The surface that the binder covered was a largely helical patch of aromatic and aliphatic side chains, interspersed with charged ones. It belonged to an MntA family adenylyltransferase, the antitoxin of a type VII toxin-antitoxin system from Nitratifractor sp.

Target sequence: MREEKITEVLKQEKCIDFALLFGSSAKGSTHPMSDIDIALYLREPMSLLEEGALIAELESVSDRPVDLVLLNDLPQEQPKLAFSILQNHKILFQRHPEKYIEFKEQTYRHYFDQAPMFHLFDEAFIRRINSAAQ

Starting minibinder, 67 residues: SIEELKEEYFEKAEAIAEQMKELGLSAEFIDFFQEKVESYAPPANPEQLEKFIEFLDEFLEFLKKEQ

Folding the sequences together gives this model.
């Protein structure tokens, strides 16, 4: 019930390409003190005032604190967070399914590049290529 | 043996590639993933291959949760 009202509010914002519910709310568990964690992929940037107004409206319909995360640059900026969101989320809606696929691809690419064991081989491989070029 | 570990490693990578196709990821990204995976095995020792296999197992399990 609460999820439907959140989705209705978010759908009023035409700049949102897709929206995800993540964190404890995505697992189907709702504790009285838990934040509602919402992730947004935006076609156009949202000002801080617009973001604050959206948070206030979401808190009004849910009676819970709401935390918004913007996905557009998250794979590059916080790859572990982006990956963790994909591990456990629920799609609230999608206007552009191709954007959700693109976000997953970027997240996997950056997360894979962060794996420490693969970094050691990447460095050795680059050194061998550089040595062969001499 | 290192050959047995390499076989397991590539089997896991192929399973991941198949799961990526089922999830609708692009052919370009799947090719990128496969090229990366293929580059790691030739220089790896058994301990490194075991760690790579563990990572691929975790990643495959994650992708299966995506549907």
């Amino acid at each position: 019930m609460r999820e439907e009202k959140i989705t209705e509010v978010l759908k009023q914002e035409k700049c949102i390409d897709f929206a995800l519910l993540f964190g404890s709310s995505a697992k189907g568990s709702t504790h009285p003190m838990s934040d509602i964690d919402i992730a947004l992929y935006l076609r156009e940037p949202m000002s801080l005032l617009e973001e604050g107004a959206l948070i206030a409206e979401l808190e009004s319909v849910s009676d819970r604190p709401v935390d918004l995360v913007l996905l557009n640059d998250l794979p590059q900026e916080q790859p572990k967070l982006a990956f963790s969101i994909l591990q456990n989320h629920k799609i609230l809606f999608q206007r552009h399914p191709e954007k959700y696929i693109e976000f997953k691809e970027q997240t996997y690419r950056h997360y894979f590049d962060q794996a420490p064991m693969f970094h050691l081989f990447d460095e050795a491989f680059i050194r061998r290529i550089n040595s062969a070029a001499q | 043996s290192i050959e047995e570990l390499k076989e397991e490693y590539f089997e896991k990578a192929e399973a991941i590639a198949e799961q990526m196709k089922e999830l609708g990821l692009s052919a370009e990204f799947i090719d990128f993933f496969q090229e990366k995976v293929e580059s790691y095995a030739p220089p790896a020792n058994p301990e490194q291959l075991e760690k790579f296999i563990e990572f691929l197992d975790e990643f495959l399990e994650f992708l299966k949760k995506e549907q």

All structures and binding changes described here were computational predictions, not experimental observations.

At the start, the binder laid helices 2 and 3 across the target's F83, Y108, F112 and F121. Binder S26 hydrogen-bonded to target E105, and binder E66 formed a salt bridge with target K104. Each mutant of the binder was compared with the parent sequence, meaning the best design up to that point.

Y40F removed the hydroxyl from a helix 2 tyrosine that lay against the target's F118 and F121. The mutant ranked about the same and was set aside. F40 kept only F121 while binder K36 picked up F118, so the hydroxyl seemed dispensable.

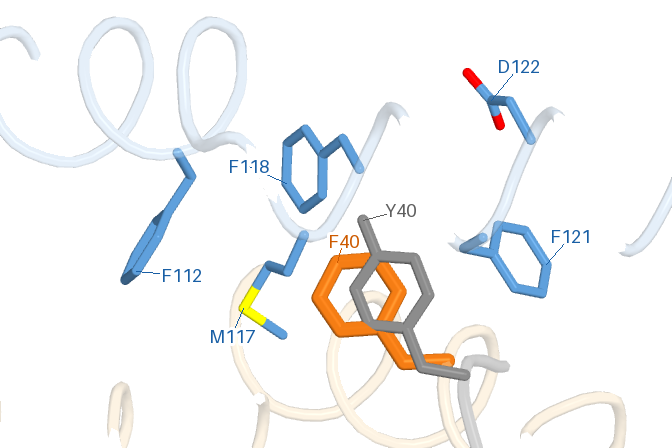
Y40F, with the old side chain in gray, the new one in orange and target residues, including F118 and F121, in blue. In every panel, a dashed line is a polar contact in that particular model; only those that persist from model to model count as bonds in the text.

P43A replaced a loop proline that grazed the target's F121 and R128. Predicted affinity hardly moved, and proline stayed. Alanine was similarly peripheral, just reaching target A124 and R128.

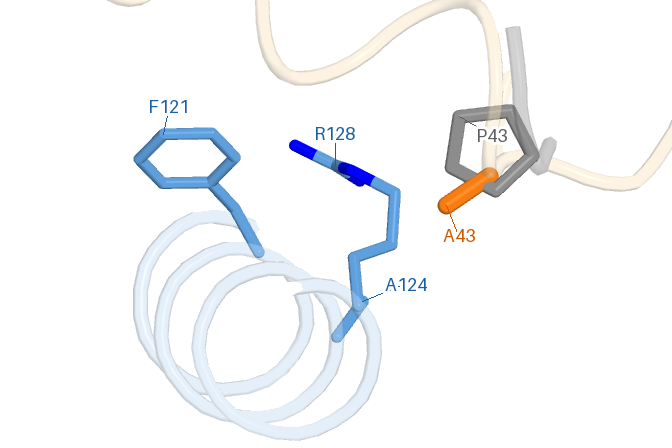
P43A beside target F121, A124 and R128.

F32W enlarged a helix 2 ring that rested on the target's R109. Predicted affinity increased greatly, and this mutant became the parent sequence. W32 retained R109 and also reached target F112. The broader indole probably offered a better surface for the arginine's long, positively charged side chain.

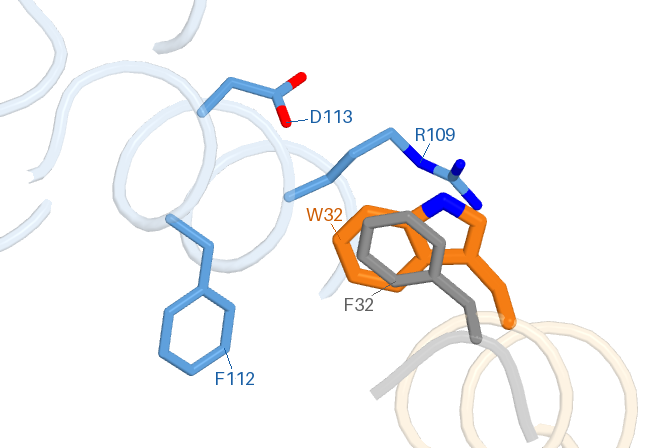
F32W with target R109, F112 and D113.

S39K put a positive charge on helix 2, where serine had made no lasting contact with the target. The ranking was essentially unchanged, and the mutant was not kept. Lysine found no steady partner either, although binder F52 gained contact with target F121.

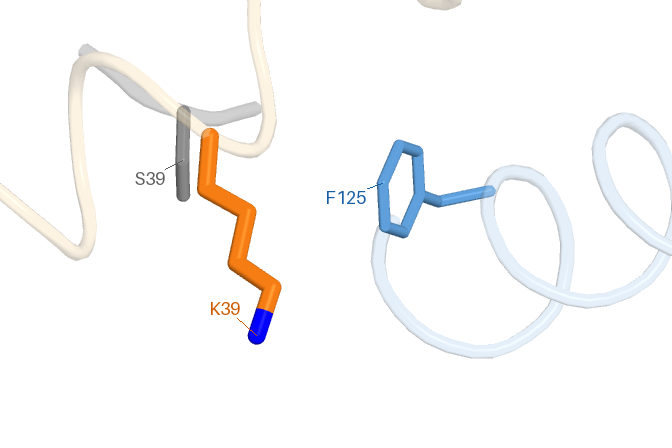
S39K near target F125.

E22Q neutralized a helix 1 glutamate that had no stable target contact. It was expected neither to help nor to hurt, and was left out. Glutamine likewise stayed off the interface, which probably explained the indifference.

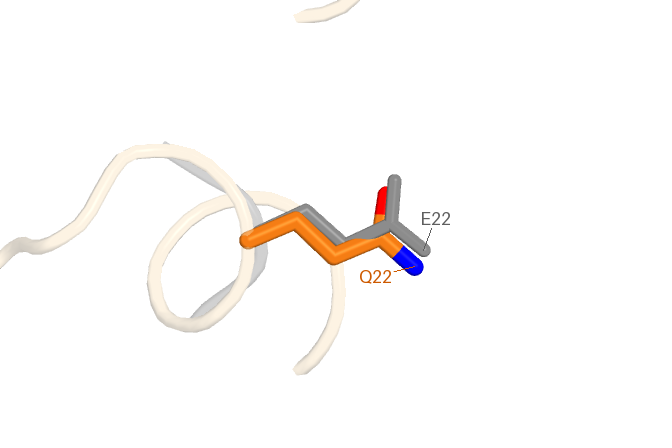
E22Q, with no target residue close enough to be drawn.

S26N, F33M and Y40F were made together. Loop residue S26 had hydrogen-bonded to target E105 through backbone and side chain, while F33 and Y40 had touched target F112 and F118, respectively. The combination ranked far worse and was dropped. The binder could no longer be placed reliably on the target. Since Y40F had been neutral in the starting design, suspicion fell on S26N and F33M, though their effects could not be separated.

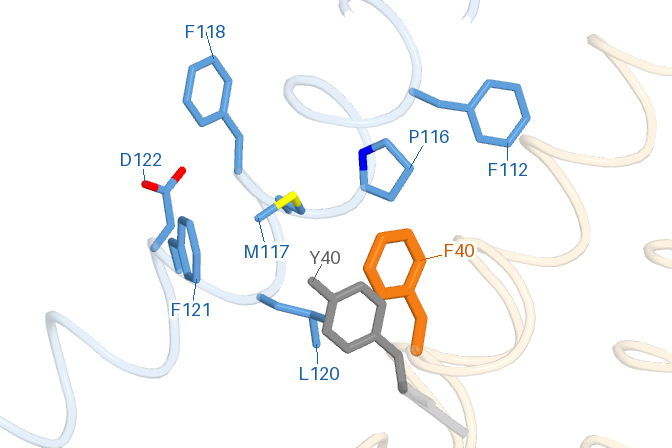
Y40F from the triple mutant, with target residues including F112, F118 and F121.

K36Y, S39K and Y40S remodelled part of helix 2. K36 had formed a salt bridge with target D113, S39 had lacked a steady partner, and Y40 had leaned on target F118. This mutant ranked higher, and all three mutations were carried forward. Y36 lay against the target's F112 and M117 and hydrogen-bonded to the F112 backbone. K39 brushed target L120 and F121, S40 met M117, and binder F55 gained P116. Moving the aromatic bulk one helical turn may have suited this hydrophobic surface, but no single mutation could be credited.

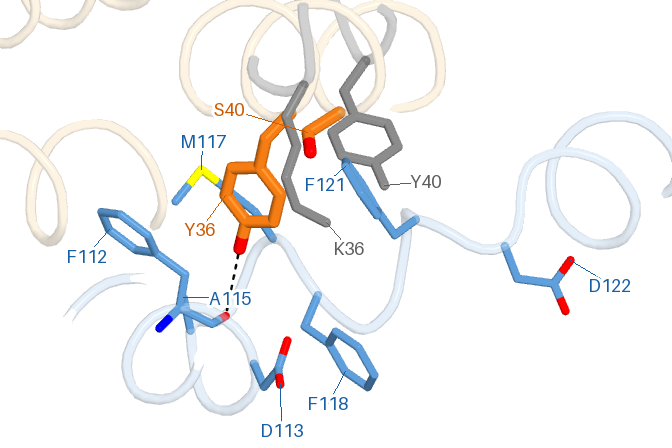
K36Y and Y40S among target residues including F112, D113, M117 and F118.

F52M exchanged a helix 3 ring, in contact with the target's P116, M117 and L120, for a flexible hydrophobic chain. Predicted affinity increased, making this the new parent sequence. M52 settled against target M117 and F118. Binder Y9 and F55 also gained F118, and L56 reached F112, whereas W32 lost F112, Y36 lost M117 and F55 lost P116. Methionine plausibly let the binder close more snugly around F118.

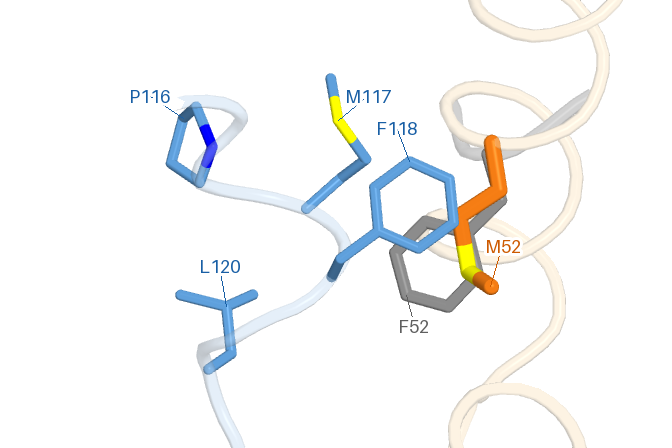
F52M with target P116, M117, F118 and L120.

L25W introduced a large ring at a loop leucine that touched the target's Y108. The mutant ranked much lower, so leucine remained. W25 spread over target I101, K104, E105 and Y108, but the binder shifted. Its Y9 and Y36 lost target F118, and Y36 traded its hydrogen bond to the F112 backbone for bonds to those of A115 and M117. Accommodating the indole apparently cost more elsewhere than it gained locally.

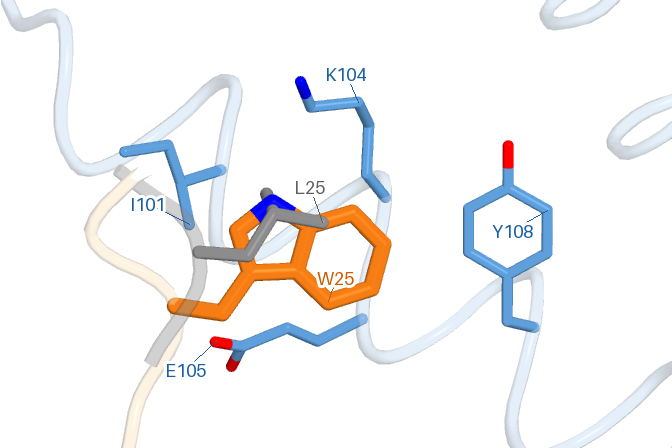
L25W with target I101, K104, E105 and Y108.

W32F restored the original residue where tryptophan lay on the target's R109. Predicted affinity decreased sharply, and W32 was retained. F32 touched both R109 and F112 of the target, while binder L56 lost F112. These contacts did not account for so large a drop, but the result supported a preference for the indole itself over simply reaching F112.

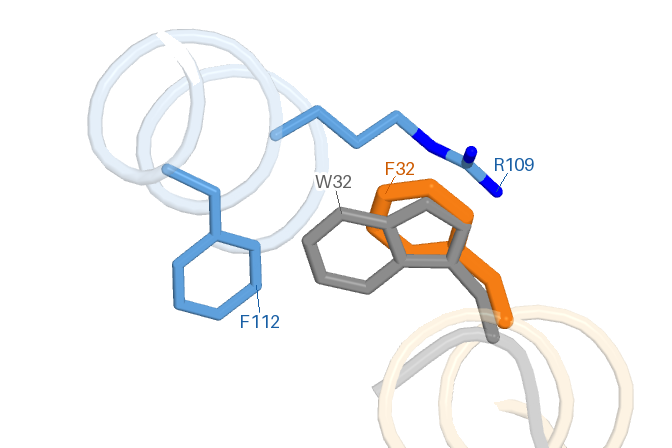
W32F beside target R109 and F112.

S26K placed a lysine where serine hydrogen-bonded to the target's E105. The mutation was expected to hurt severely and was rejected. No dependable binding arrangement emerged, despite the complementary charge. The loop probably needed serine's short reach to engage the carboxylate with both backbone and hydroxyl.

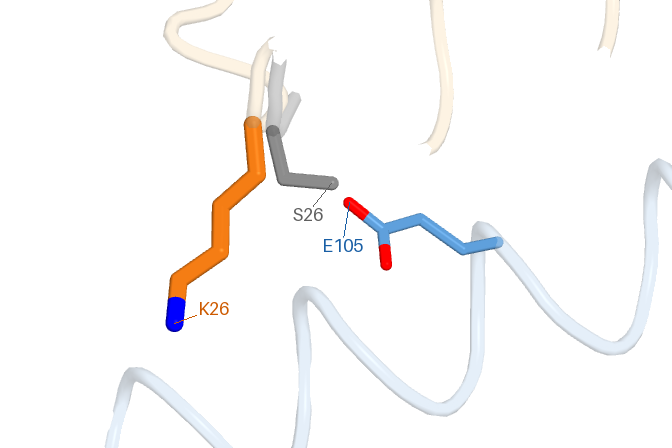
S26K near target E105, with the mutant laid onto the pose of the parent sequence.

K51G removed a helix 3 side chain that rested against the target's M117. It ranked level with the parent sequence, which was kept. Glycine only skimmed M117, suggesting that the lysine contact had contributed little.

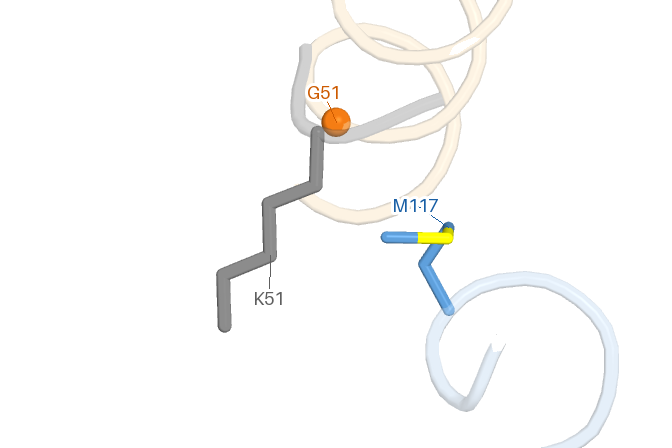
K51G beside target M117.

P43V substituted a branched residue for the loop proline, which by then sat against the target's F121. It ranked far worse and was discarded. Valine still touched F121, but the binder moved: its Y9 lost target F118 and its Y36 lost both packing and hydrogen bonding with F112, although other contacts formed. Alanine had been tolerated in the starting design, so valine's branching or the since-altered interface may have been responsible.

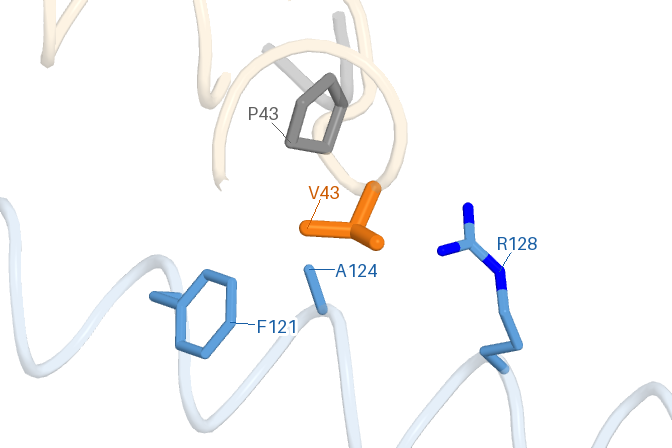
P43V with target F121, A124 and R128.

Y9F, F29Y and F55Y removed one ring hydroxyl and added two. Y9, on helix 1, had touched target F118, and F29, on helix 2, had covered E105, Y108 and R109. F55, on helix 3, had nestled among the target's Y111, F112, A115, M117 and F118. A large decrease in predicted affinity followed, and none of the mutations was kept. The bound position became uncertain. Burying a hydroxyl without a partner at 29 or 55 was a plausible cause, though none of the three was tested alone.

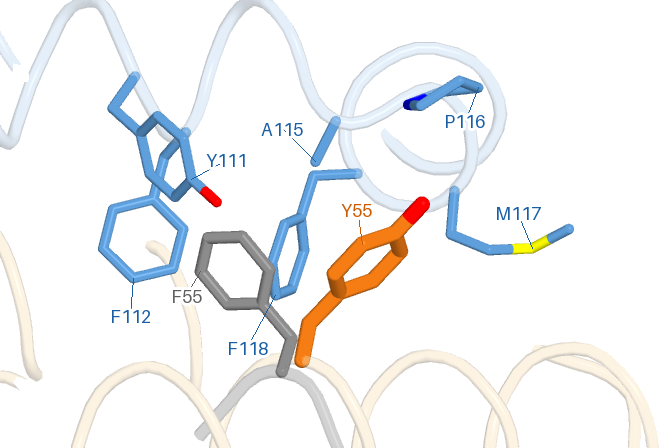
F55Y among target residues including Y111, F112, M117 and F118.

L25Y placed a phenol ring at the loop leucine next to the target's Y108. The mutant ranked lower and was not adopted. Y25 contacted target I101 and E105 and hydrogen-bonded to K104, but the binder was again displaced. Despite further new hydrogen bonds, its F33 lost target F112, and its Y9 and Y36 lost F118. As with tryptophan, the ring seemed too bulky for this position.

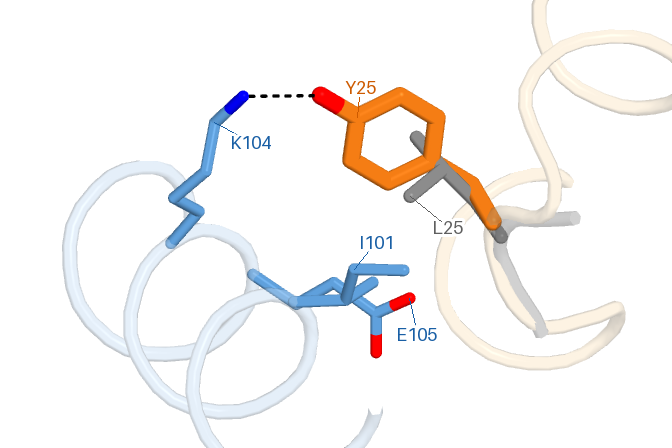
L25Y with target I101, K104 and E105, the old binder laid onto the new pose.

F55E put a carboxylate in place of the ring surrounded by the target's Y111, F112, A115, M117 and F118. Predicted affinity decreased, and phenylalanine stayed. E55 held on to M117 alone, probably because a smaller, charged side chain matched this nonpolar patch poorly.

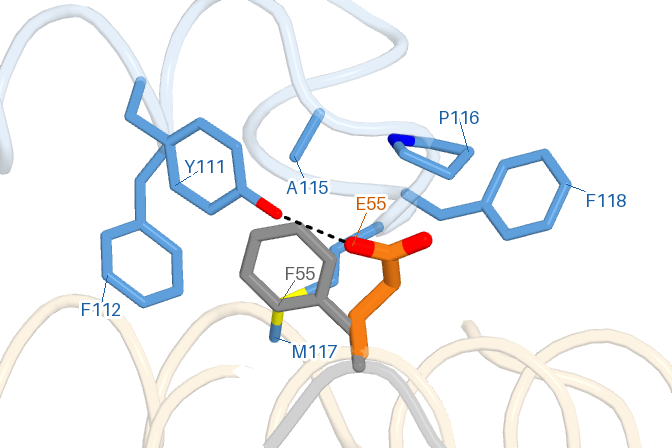
F55E among target residues including Y111, F112, M117 and F118.

F62Y added a hydroxyl to the helix 3 ring that lay against the target's F83, L86, Q87 and Y108. This mutant ranked better and became the parent sequence. Y62 preserved those contacts and added a hydrogen bond to Y108, although binder Y9 lost target F118. The hydroxyl likely helped because it found a partner without dislodging the ring.

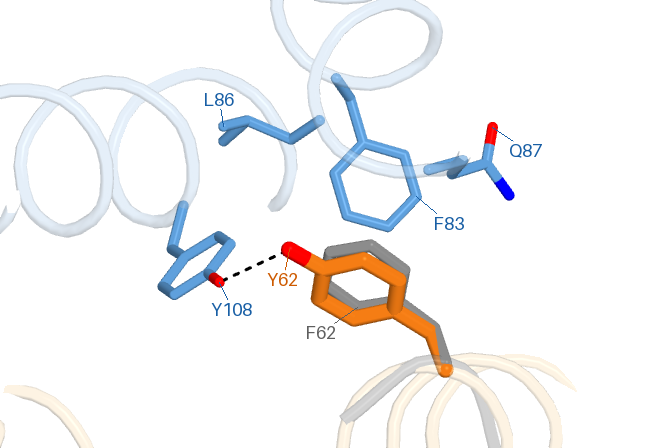
F62Y with target F83, L86, Q87 and Y108.

The best design overall carried F32W, K36Y, S39K, Y40S, F52M and F62Y. It ranked far better than the start, and its interface was predicted with confidence.

Final sequence: SIEELKEEYFEKAEAIAEQMKELGLSAEFIDWFQEYVEKSAPPANPEQLEKMIEFLDEFLEYLKKEQ

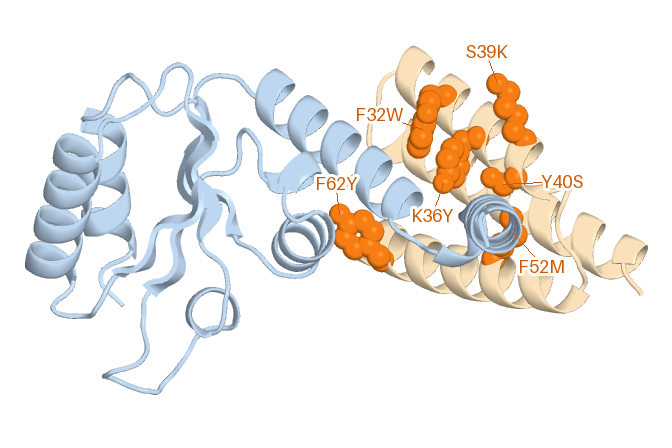
The final complex, with the target in pale blue, the binder in pale orange and side chains that differ from the start as orange spheres.

The predictions favored a binder that covered the target's Y108, F112, M117 and F118 with closely fitted hydrophobic side chains. The clearest preferences were tryptophan at 32 against target R109, flexible methionine at 52, phenylalanine at 55, and tyrosine at 62 bonded to target Y108. Tyrosine at 36, bonded in the final model to the target's F112 backbone and H119, was favored as part of a set with K39 and S40. In the loop before helix 2, leucine suited position 25, and serine at 26 appeared to anchor target E105. Binder F29, F33, F59, L63 and E66 also kept their contacts, but were never varied individually.

The predictions disfavored large rings at 25, lysine at 26, valine at 43 and a negative charge at 55, while the changes tried at 22 and 51 made little difference. Extra contacts did not raise predicted affinity when they came with a shift that disturbed the binder's fit around target F112 and F118.